Mutating a minibinder against a thioesterase-like protein

The starting design is an 83-residue minibinder that sits on its target with its first strand and its second helix. The target is a fluoroacetyl-CoA-specific thioesterase-like domain-containing protein from Comamonadaceae, and its sequence here may cover just one domain. Every structure and binding effect that follows is predicted, and none is measured.

Target: MSTSEPLLQSGAQVAIDQTVTPGDLASEYAVTSGENYPSVLATPAMLALLERACAQLLQPLLKPDQLSVGAAVEITHTAPTAVGETVRAEARFSHLDGRLYWFDVTVRDAAGLIGQGRHARAIVSQTMVSVRAETRRAAPPVPAPATF

Starting design: SMKIELLRYDKDGNLRLTVHAEVDDDGDITFLEIELADGEITTMIGTAKEIKDEFEKYIDGDDLEEQVKEFLIRFLAPFFANV

Modelled complex:
């Protein structure tokens, strides 16, 4: 038995409750006059909440010059939520696969489950992210990989 | 506003730490509550500066294990970044 009750890495989960605002609605994503989307919680806004929950779980692992970045998203969004309703996003660390931290995620509103899936994040150097973005901007295009 | 709940378990599946935080629409923390495995609950309410000051006193207390102190400081760092 450990000498103190240590906080186990695989034993952590985070929940974030947030009220849906007008800025979170799918209708806010319309750009041209011909686009119409419903006035309910947008899938990208739900994803952002899930990413924030996962990032919060990684916060204790970050060195001062590090941050986490999203690397994979596998989610479904299966029910609409109106403005003014509260949604609860939950994230639980699943496992490390190479350099990817995988999380199991769910989102619920008062009526039940509205989304679920998996998300992967990597811990990276803040400086190296900026350098890599600049390097990619300056480089010639790379031919697309062959498709199956 | 946003409400955050952290639950932390040990290797045997026992809940060892619960943290609740609330953040207003301006991104300022307005509520922080920490519950330890023994059931001791500490609740901090106020402005972000007041909560930061109370949290620093809480962390300096003799009752907390160093691993718990480090975890809490790192987990909550985003809430105090601009305070």
């Amino acid at each position: 038995m450990s000498t103190s009750e240590p906080l186990l890495q695989s034993g952590a989960q985070v929940a974030i409750d947030q009220t849906v605002t007008p800025g979170d609605l799918a209708s806010e994503y319309a750009v041209t006059s011909g686009e119409n989307y419903p006035s309910v919680l947008a899938t990208p806004a739900m994803l952002a909440l899930l990413e924030r929950a996962c990032a919060q779980l990684l916060q204790p692992l970050l060195k001062p010059d590090q941050l986490s970045v999203g690397a994979a998203v596998e989610i479904t969004h299966t029910a609409p939520t109106a403005v003014g309703e509260t949604v609860r996003a939950e994230a639980r660390f699943s496992h490390l696969d190479g350099r990817l931290y995988w999380f199991d995620v769910t989102v619920r509103d008062a009526a039940g489950l509205i989304g679920q899936g998996r998300h992967a994040r990597a811990i990276v150097s803040q400086t190296m992210v900026s350098v890599r973005a600049e390097t990619r901007r300056a480089a010639p295009p790379v031919p697309a990989p062959a498709t199956f | 506003s946003m409400k955050i709940e952290l639950l932390r378990y040990d290797k045997d599946g026992n809940l060892r730490l619960t943290v609740h935080a609330e953040v207003d629409d301006d991104g300022d923390i307005t509520f922080l509550e920490i519950e330890l495995a023994d059931g001791e609950i500490t609740t901090m309410i106020g402005t972000a500066k007041e909560i930061k000051d109370e949290f620093e006193k809480y962390i300096d207390g003799d009752d907390l294990e160093e691993q718990v102190k480090e975890f809490l400081i790192r987990f909550l760092a985003p809430f105090f970044a601009n305070v």

The binder's first strand pairs with a target strand, with binder K3, E5 and L7 making backbone hydrogen bonds to target D17, A15 and Q13. Binder E5 also forms a salt bridge with target R88. On the binder's second helix, F71, R74 and F75 gather around target P60, while P78 rests on target Q59. Each trial makes one mutation in the best binder design so far.

The first trial, A77V, appears to impair predicted binding severely. Binder A77, on the second helix, only grazes target Q59, and with valine the complex cannot be modelled with confidence. A branched side chain may crowd this spot or suit the helix less well, but there are no reliable contacts to check.

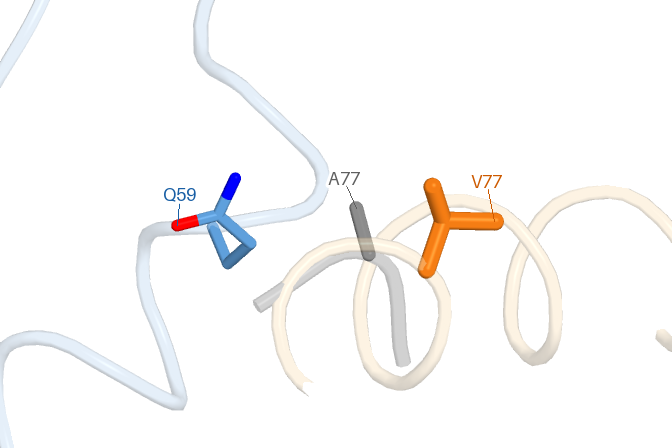
A77V laid onto the earlier design's pose near target Q59, with the old side chain gray, the new one orange and target residues blue. Only one of the repeated predictions is pictured each time, with dashes for its possible hydrogen bonds; some don't hold up in repeat predictions, and the text doesn't count them.

With R8W, the modelled complex seems far more tightly bound. On the first strand, arginine packs against target L7, L8 and A12 and hydrogen-bonds to the backbone of target L7. Tryptophan keeps only the two leucine contacts, and binder I4 loses touch with target I16. The likely gain is that a broad, nonpolar ring suits a leucine patch better than a charged side chain does. R8W is carried forward.

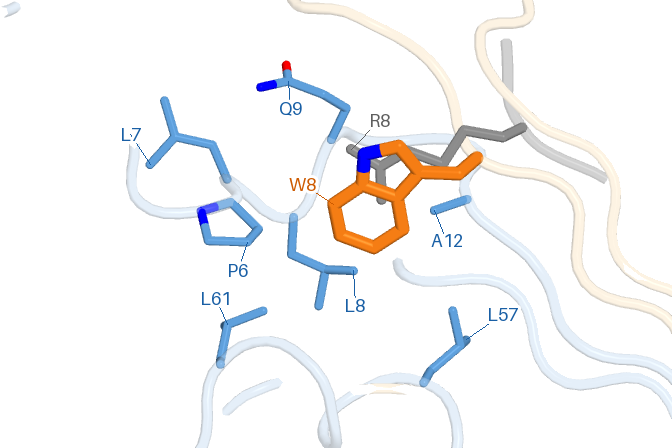
R8W among target L7, L8, A12 and L57.

The F71W variant is predicted to bind about as strongly as the best design so far. In that design, F71 on the second helix touches only target P60. Tryptophan also reaches target L7, but binder L6 loses its contact with target V14. The larger ring brings no net benefit, so phenylalanine stays.

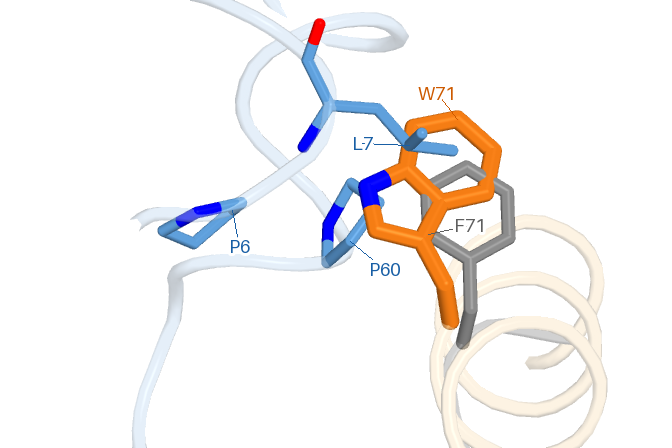
F71W beside target P6, L7 and P60.

For the F71N variant, the predicted strength of binding shrinks sharply. Phenylalanine's packing on target P60 gives way to a complex with no dependable placement. Since tryptophan is tolerated, the trouble may be polarity: a proline ring offers nothing for asparagine's amide to hydrogen-bond with.

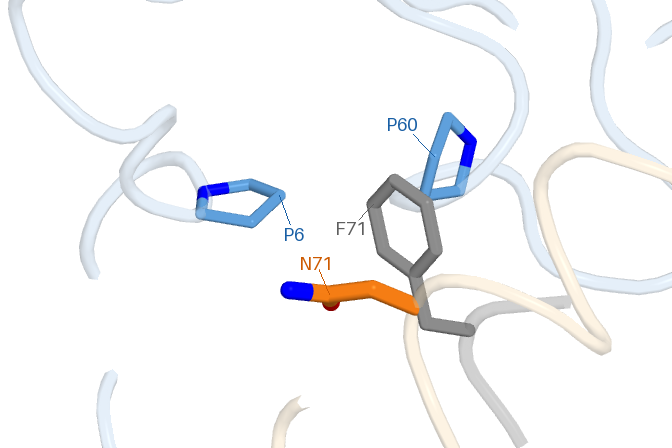
F71N near target P6 and P60.

Computed binding strength for Y9N seems lower than for the best design so far. Tyrosine, on the first strand, lies against target G11 and A12. Asparagine trades that packing for a hydrogen bond to the G11 backbone, and binder W8 slips off target L7. Nonpolar contact looks more valuable here than the new bond.

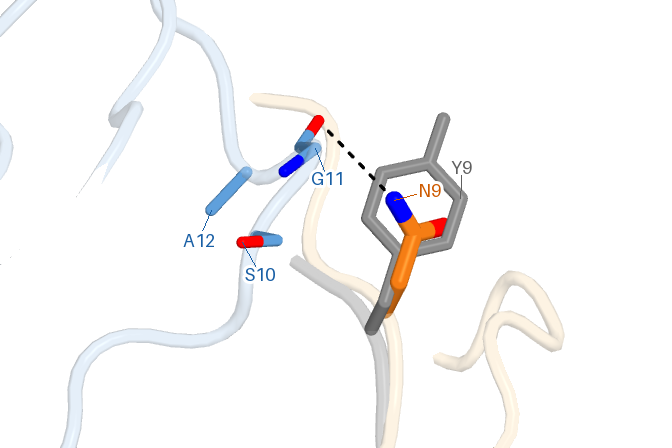
Y9N with target S10, G11 and A12.

M2Y appears to have little effect on predicted binding. Methionine, at the beginning of the first strand, packs on target I16 and R52. Tyrosine holds both and adds target Q18, but the extra reach does not pay off, and M2 stays.

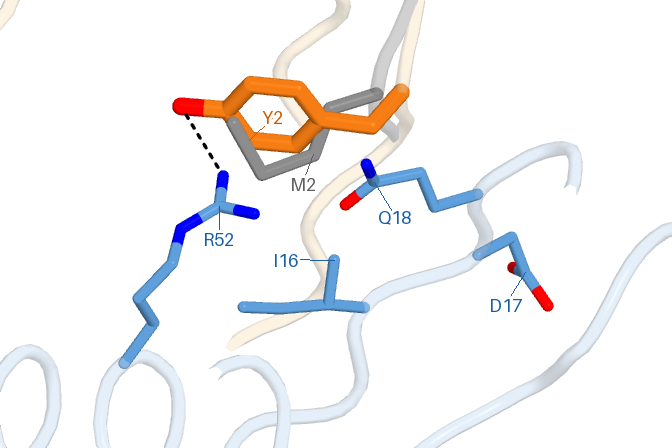
M2Y beside target I16, Q18 and R52.

With M2Q, the modelled complex seems about as tightly bound as before. Glutamine keeps methionine's contact with target I16, packs on target Q18, and hydrogen-bonds to both Q18 and R52. This partly polar patch seems to accept quite different side chains equally well, and methionine is again retained.

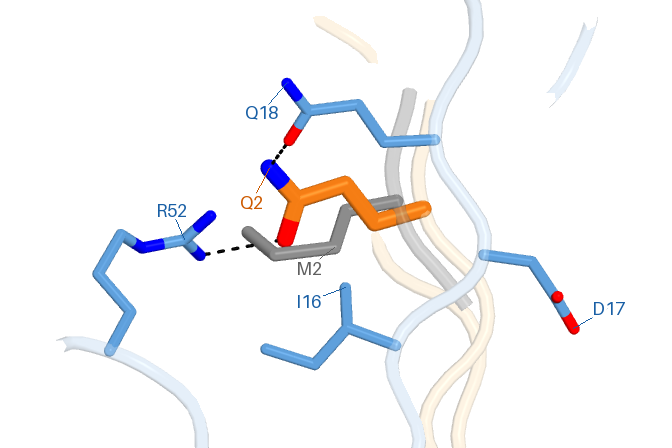
M2Q beside target I16, Q18 and R52.

The R74N variant probably binds less strongly, according to the prediction. From the second helix, arginine forms a salt bridge with target E5, hydrogen-bonds to target Q59 and the backbone of P60, and packs on P60. Asparagine manages only the packing. It presumably lacks the length and charge to maintain the polar links.

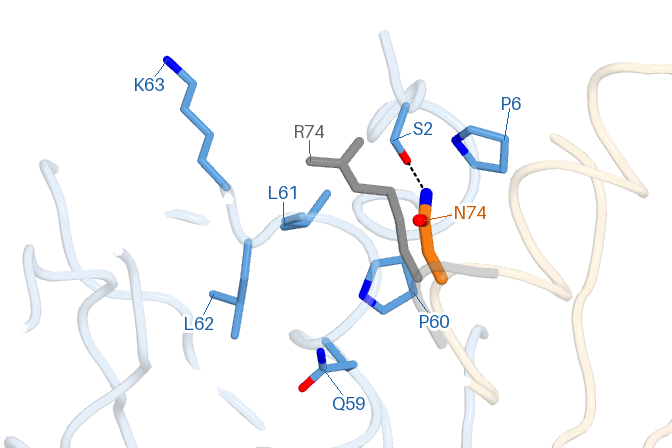
R74N near target Q59, P60 and L62.

For the Y9P variant, the predicted strength of binding grows. Proline packs on target G11 and A12 just as tyrosine does, so the contacts do not explain the gain. Its ring may stiffen the binder's backbone in a useful shape while preserving the packing that asparagine gives up. Y9P joins R8W in the best design so far.

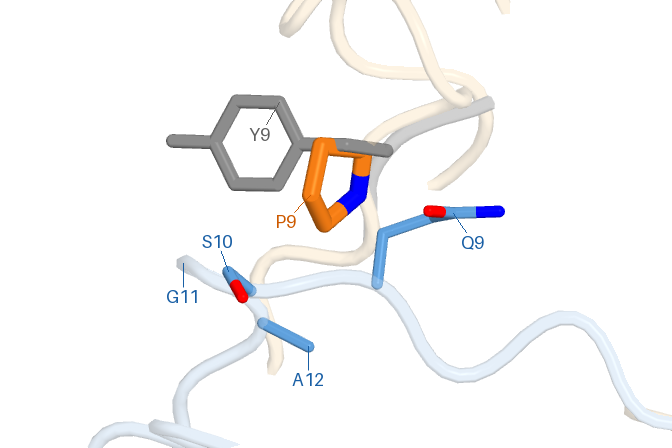
Y9P with target Q9, S10, G11 and A12.

Computed binding strength for L7E seems lower than for the best design so far. Binder L7 pairs its backbone with target Q13 and packs against that residue. Glutamate keeps the pairing but replaces the packing with another hydrogen bond. Binder W8 also shifts away from target L7 and L57 toward Q9. New contacts from binder I4 and D10 apparently cannot make up for the lost nonpolar ones.

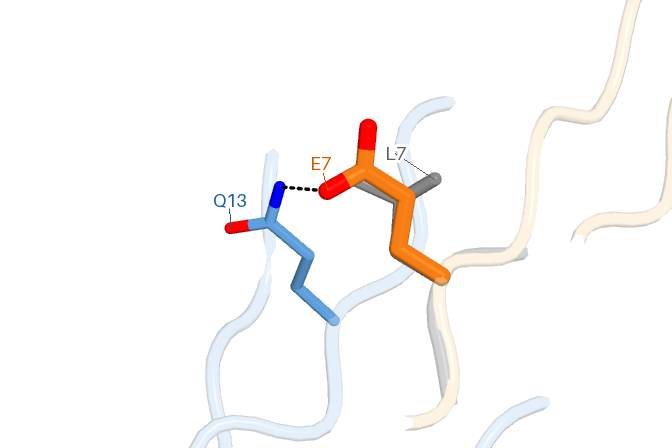
L7E next to target Q13.

F75M appears to impair predicted binding heavily. On the second helix, both side chains pack on target Q56 and P60, and the backbone hydrogen bond to Q56 survives, so the local contacts do not account for the drop. Farther off, binder W8 loses target L8, while binder I4, P9 and D10 gain contacts. A flat, rigid ring may seat the helix better than a flexible chain.

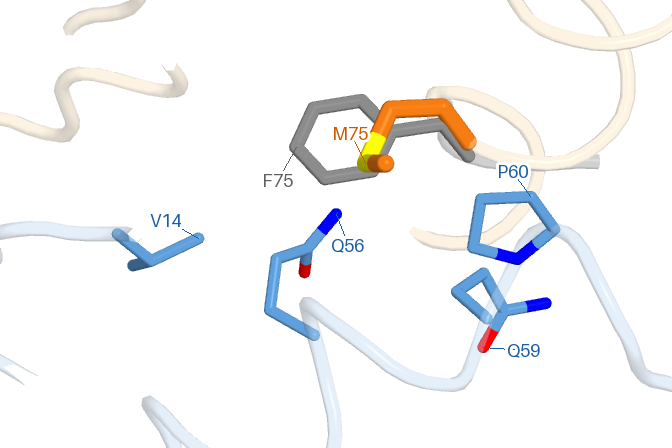
F75M among target V14, Q56, Q59 and P60.

With K3H, the modelled complex seems more loosely bound. Lysine and histidine make the same backbone pairing with target D17, which leaves the cause open. One possibility is that lysine's positive charge complements the aspartate from a distance, whereas histidine is mostly neutral.

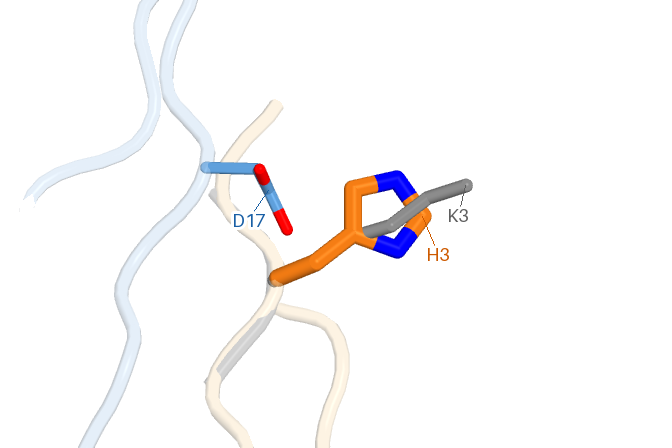
K3H next to target D17.

The P78Q variant is predicted to bind much less strongly. Proline on the second helix packs against target Q59, while glutamine instead hydrogen-bonds to target Q56. Binder W8 loses its contacts with target L7, L8 and A12 as well. That distant effect suggests proline helps position the whole binder.

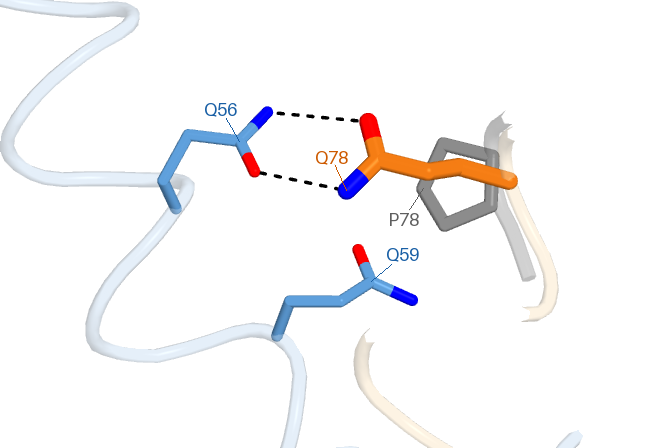
P78Q near target Q56 and Q59.

For the F71V variant, the predicted strength of binding grows. Valine keeps phenylalanine's contact with target P60 and adds target P6. Along the same helix, binder Q67 meets target S4, binder E70 meets target P6, and binder R74 regains the salt bridge to target E5, which the design it comes from lacks. Binder M2, L6 and W8 give up target R52, V14 and L7, respectively. Valine is nonpolar, unlike asparagine, and smaller than either aromatic, which may let the target's N-terminal loop settle against the helix. F71V is carried forward.

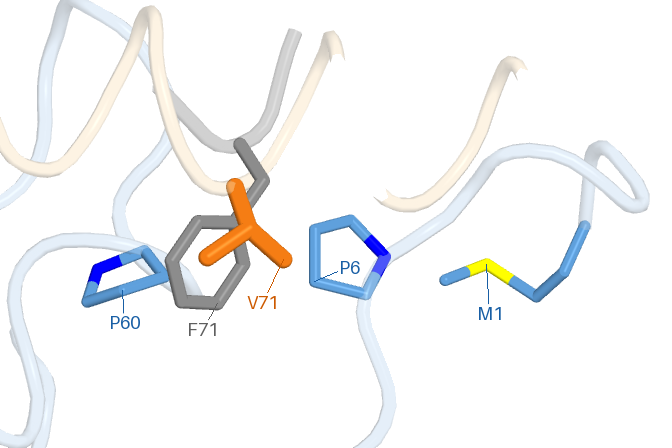
F71V with target P6 and P60.

Computed binding strength for W8Y seems far lower than for the best design so far. Tryptophan by now packs on target L8, L57 and P60, whereas tyrosine touches only target Q9. Binder Q67 also loses target S4, although binder I4 and F75 pick up target I16 and V14. Given arginine's poorer result too, this patch seems to need tryptophan's large nonpolar surface, and being aromatic is not enough.

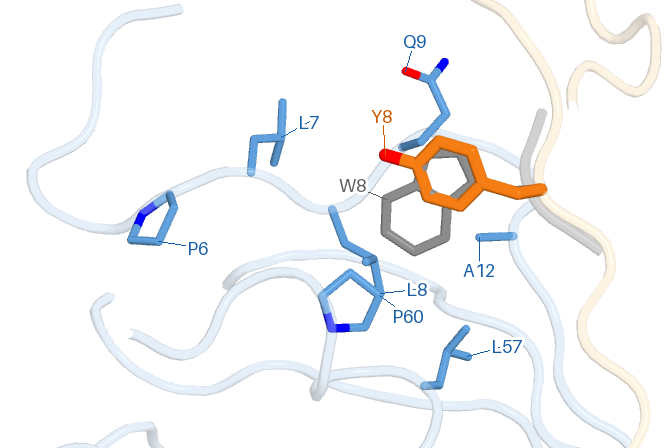
W8Y among target L8, Q9, L57 and P60.

R74Q appears to impair predicted binding. Glutamine still packs on target P60, but exchanges arginine's salt bridge and hydrogen bonds for a bond to the backbone of target L62. Binder Q67, E70 and V71 lose their packing on target S4 and P6, while binder M2 recovers target R52. Together with asparagine's result, this suggests that a neutral amide cannot tie the target's two segments together as arginine does.

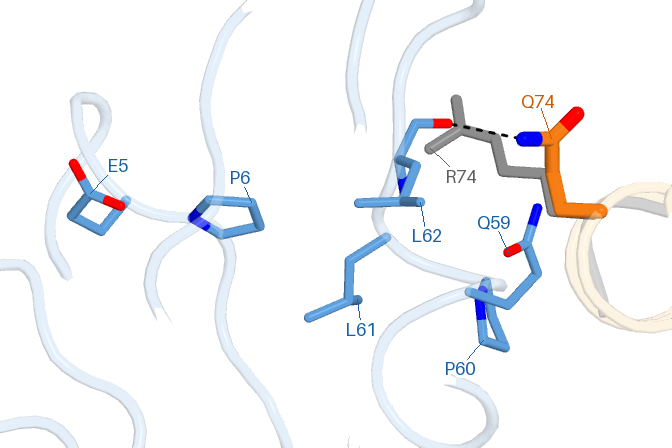
R74Q near target E5, Q59, P60 and L62.

The best design overall is R8W/Y9P/F71V. Its interface is modelled with confidence, and it is predicted to bind far more strongly than the starting design.

Final design: SMKIELLWPDKDGNLRLTVHAEVDDDGDITFLEIELADGEITTMIGTAKEIKDEFEKYIDGDDLEEQVKEVLIRFLAPFFANV

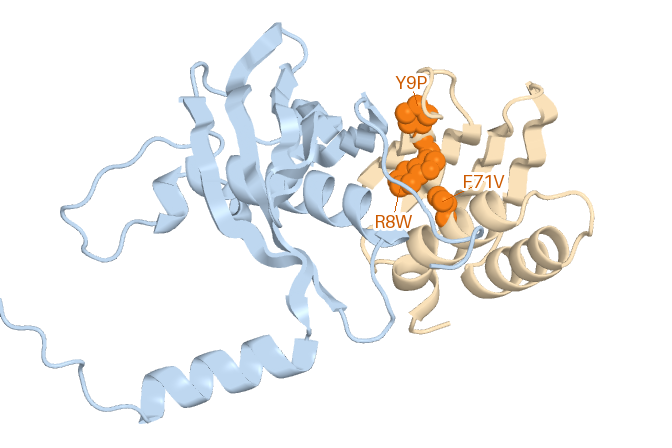
The whole final complex, with the target pale blue, the binder pale orange and the side chains that differ from the start as orange spheres.

For this target, the predictions favor a binder strand paired with target Q13, A15 and D17. Along it, they favor lysine at binder position 3, leucine at 7, tryptophan at 8 to cover target L8, L57 and P60, and proline at 9 against target G11 and A12. Binder position 2 is forgiving, and the salt bridge from binder E5 to target R88 persists but is untested.

On the binder's helix, the predictions favor a small nonpolar residue at 71 against target P6 and P60, arginine at 74 to link target E5 with Q59 and P60, phenylalanine at 75, alanine at 77 and proline at 78. They argue against valine at 77, replacing W8 or F75 with a merely similar residue, and removing the charge at 74. They also disfavor trading packing for a hydrogen bond, which lowers predicted binding at binder positions 7, 9 and 78.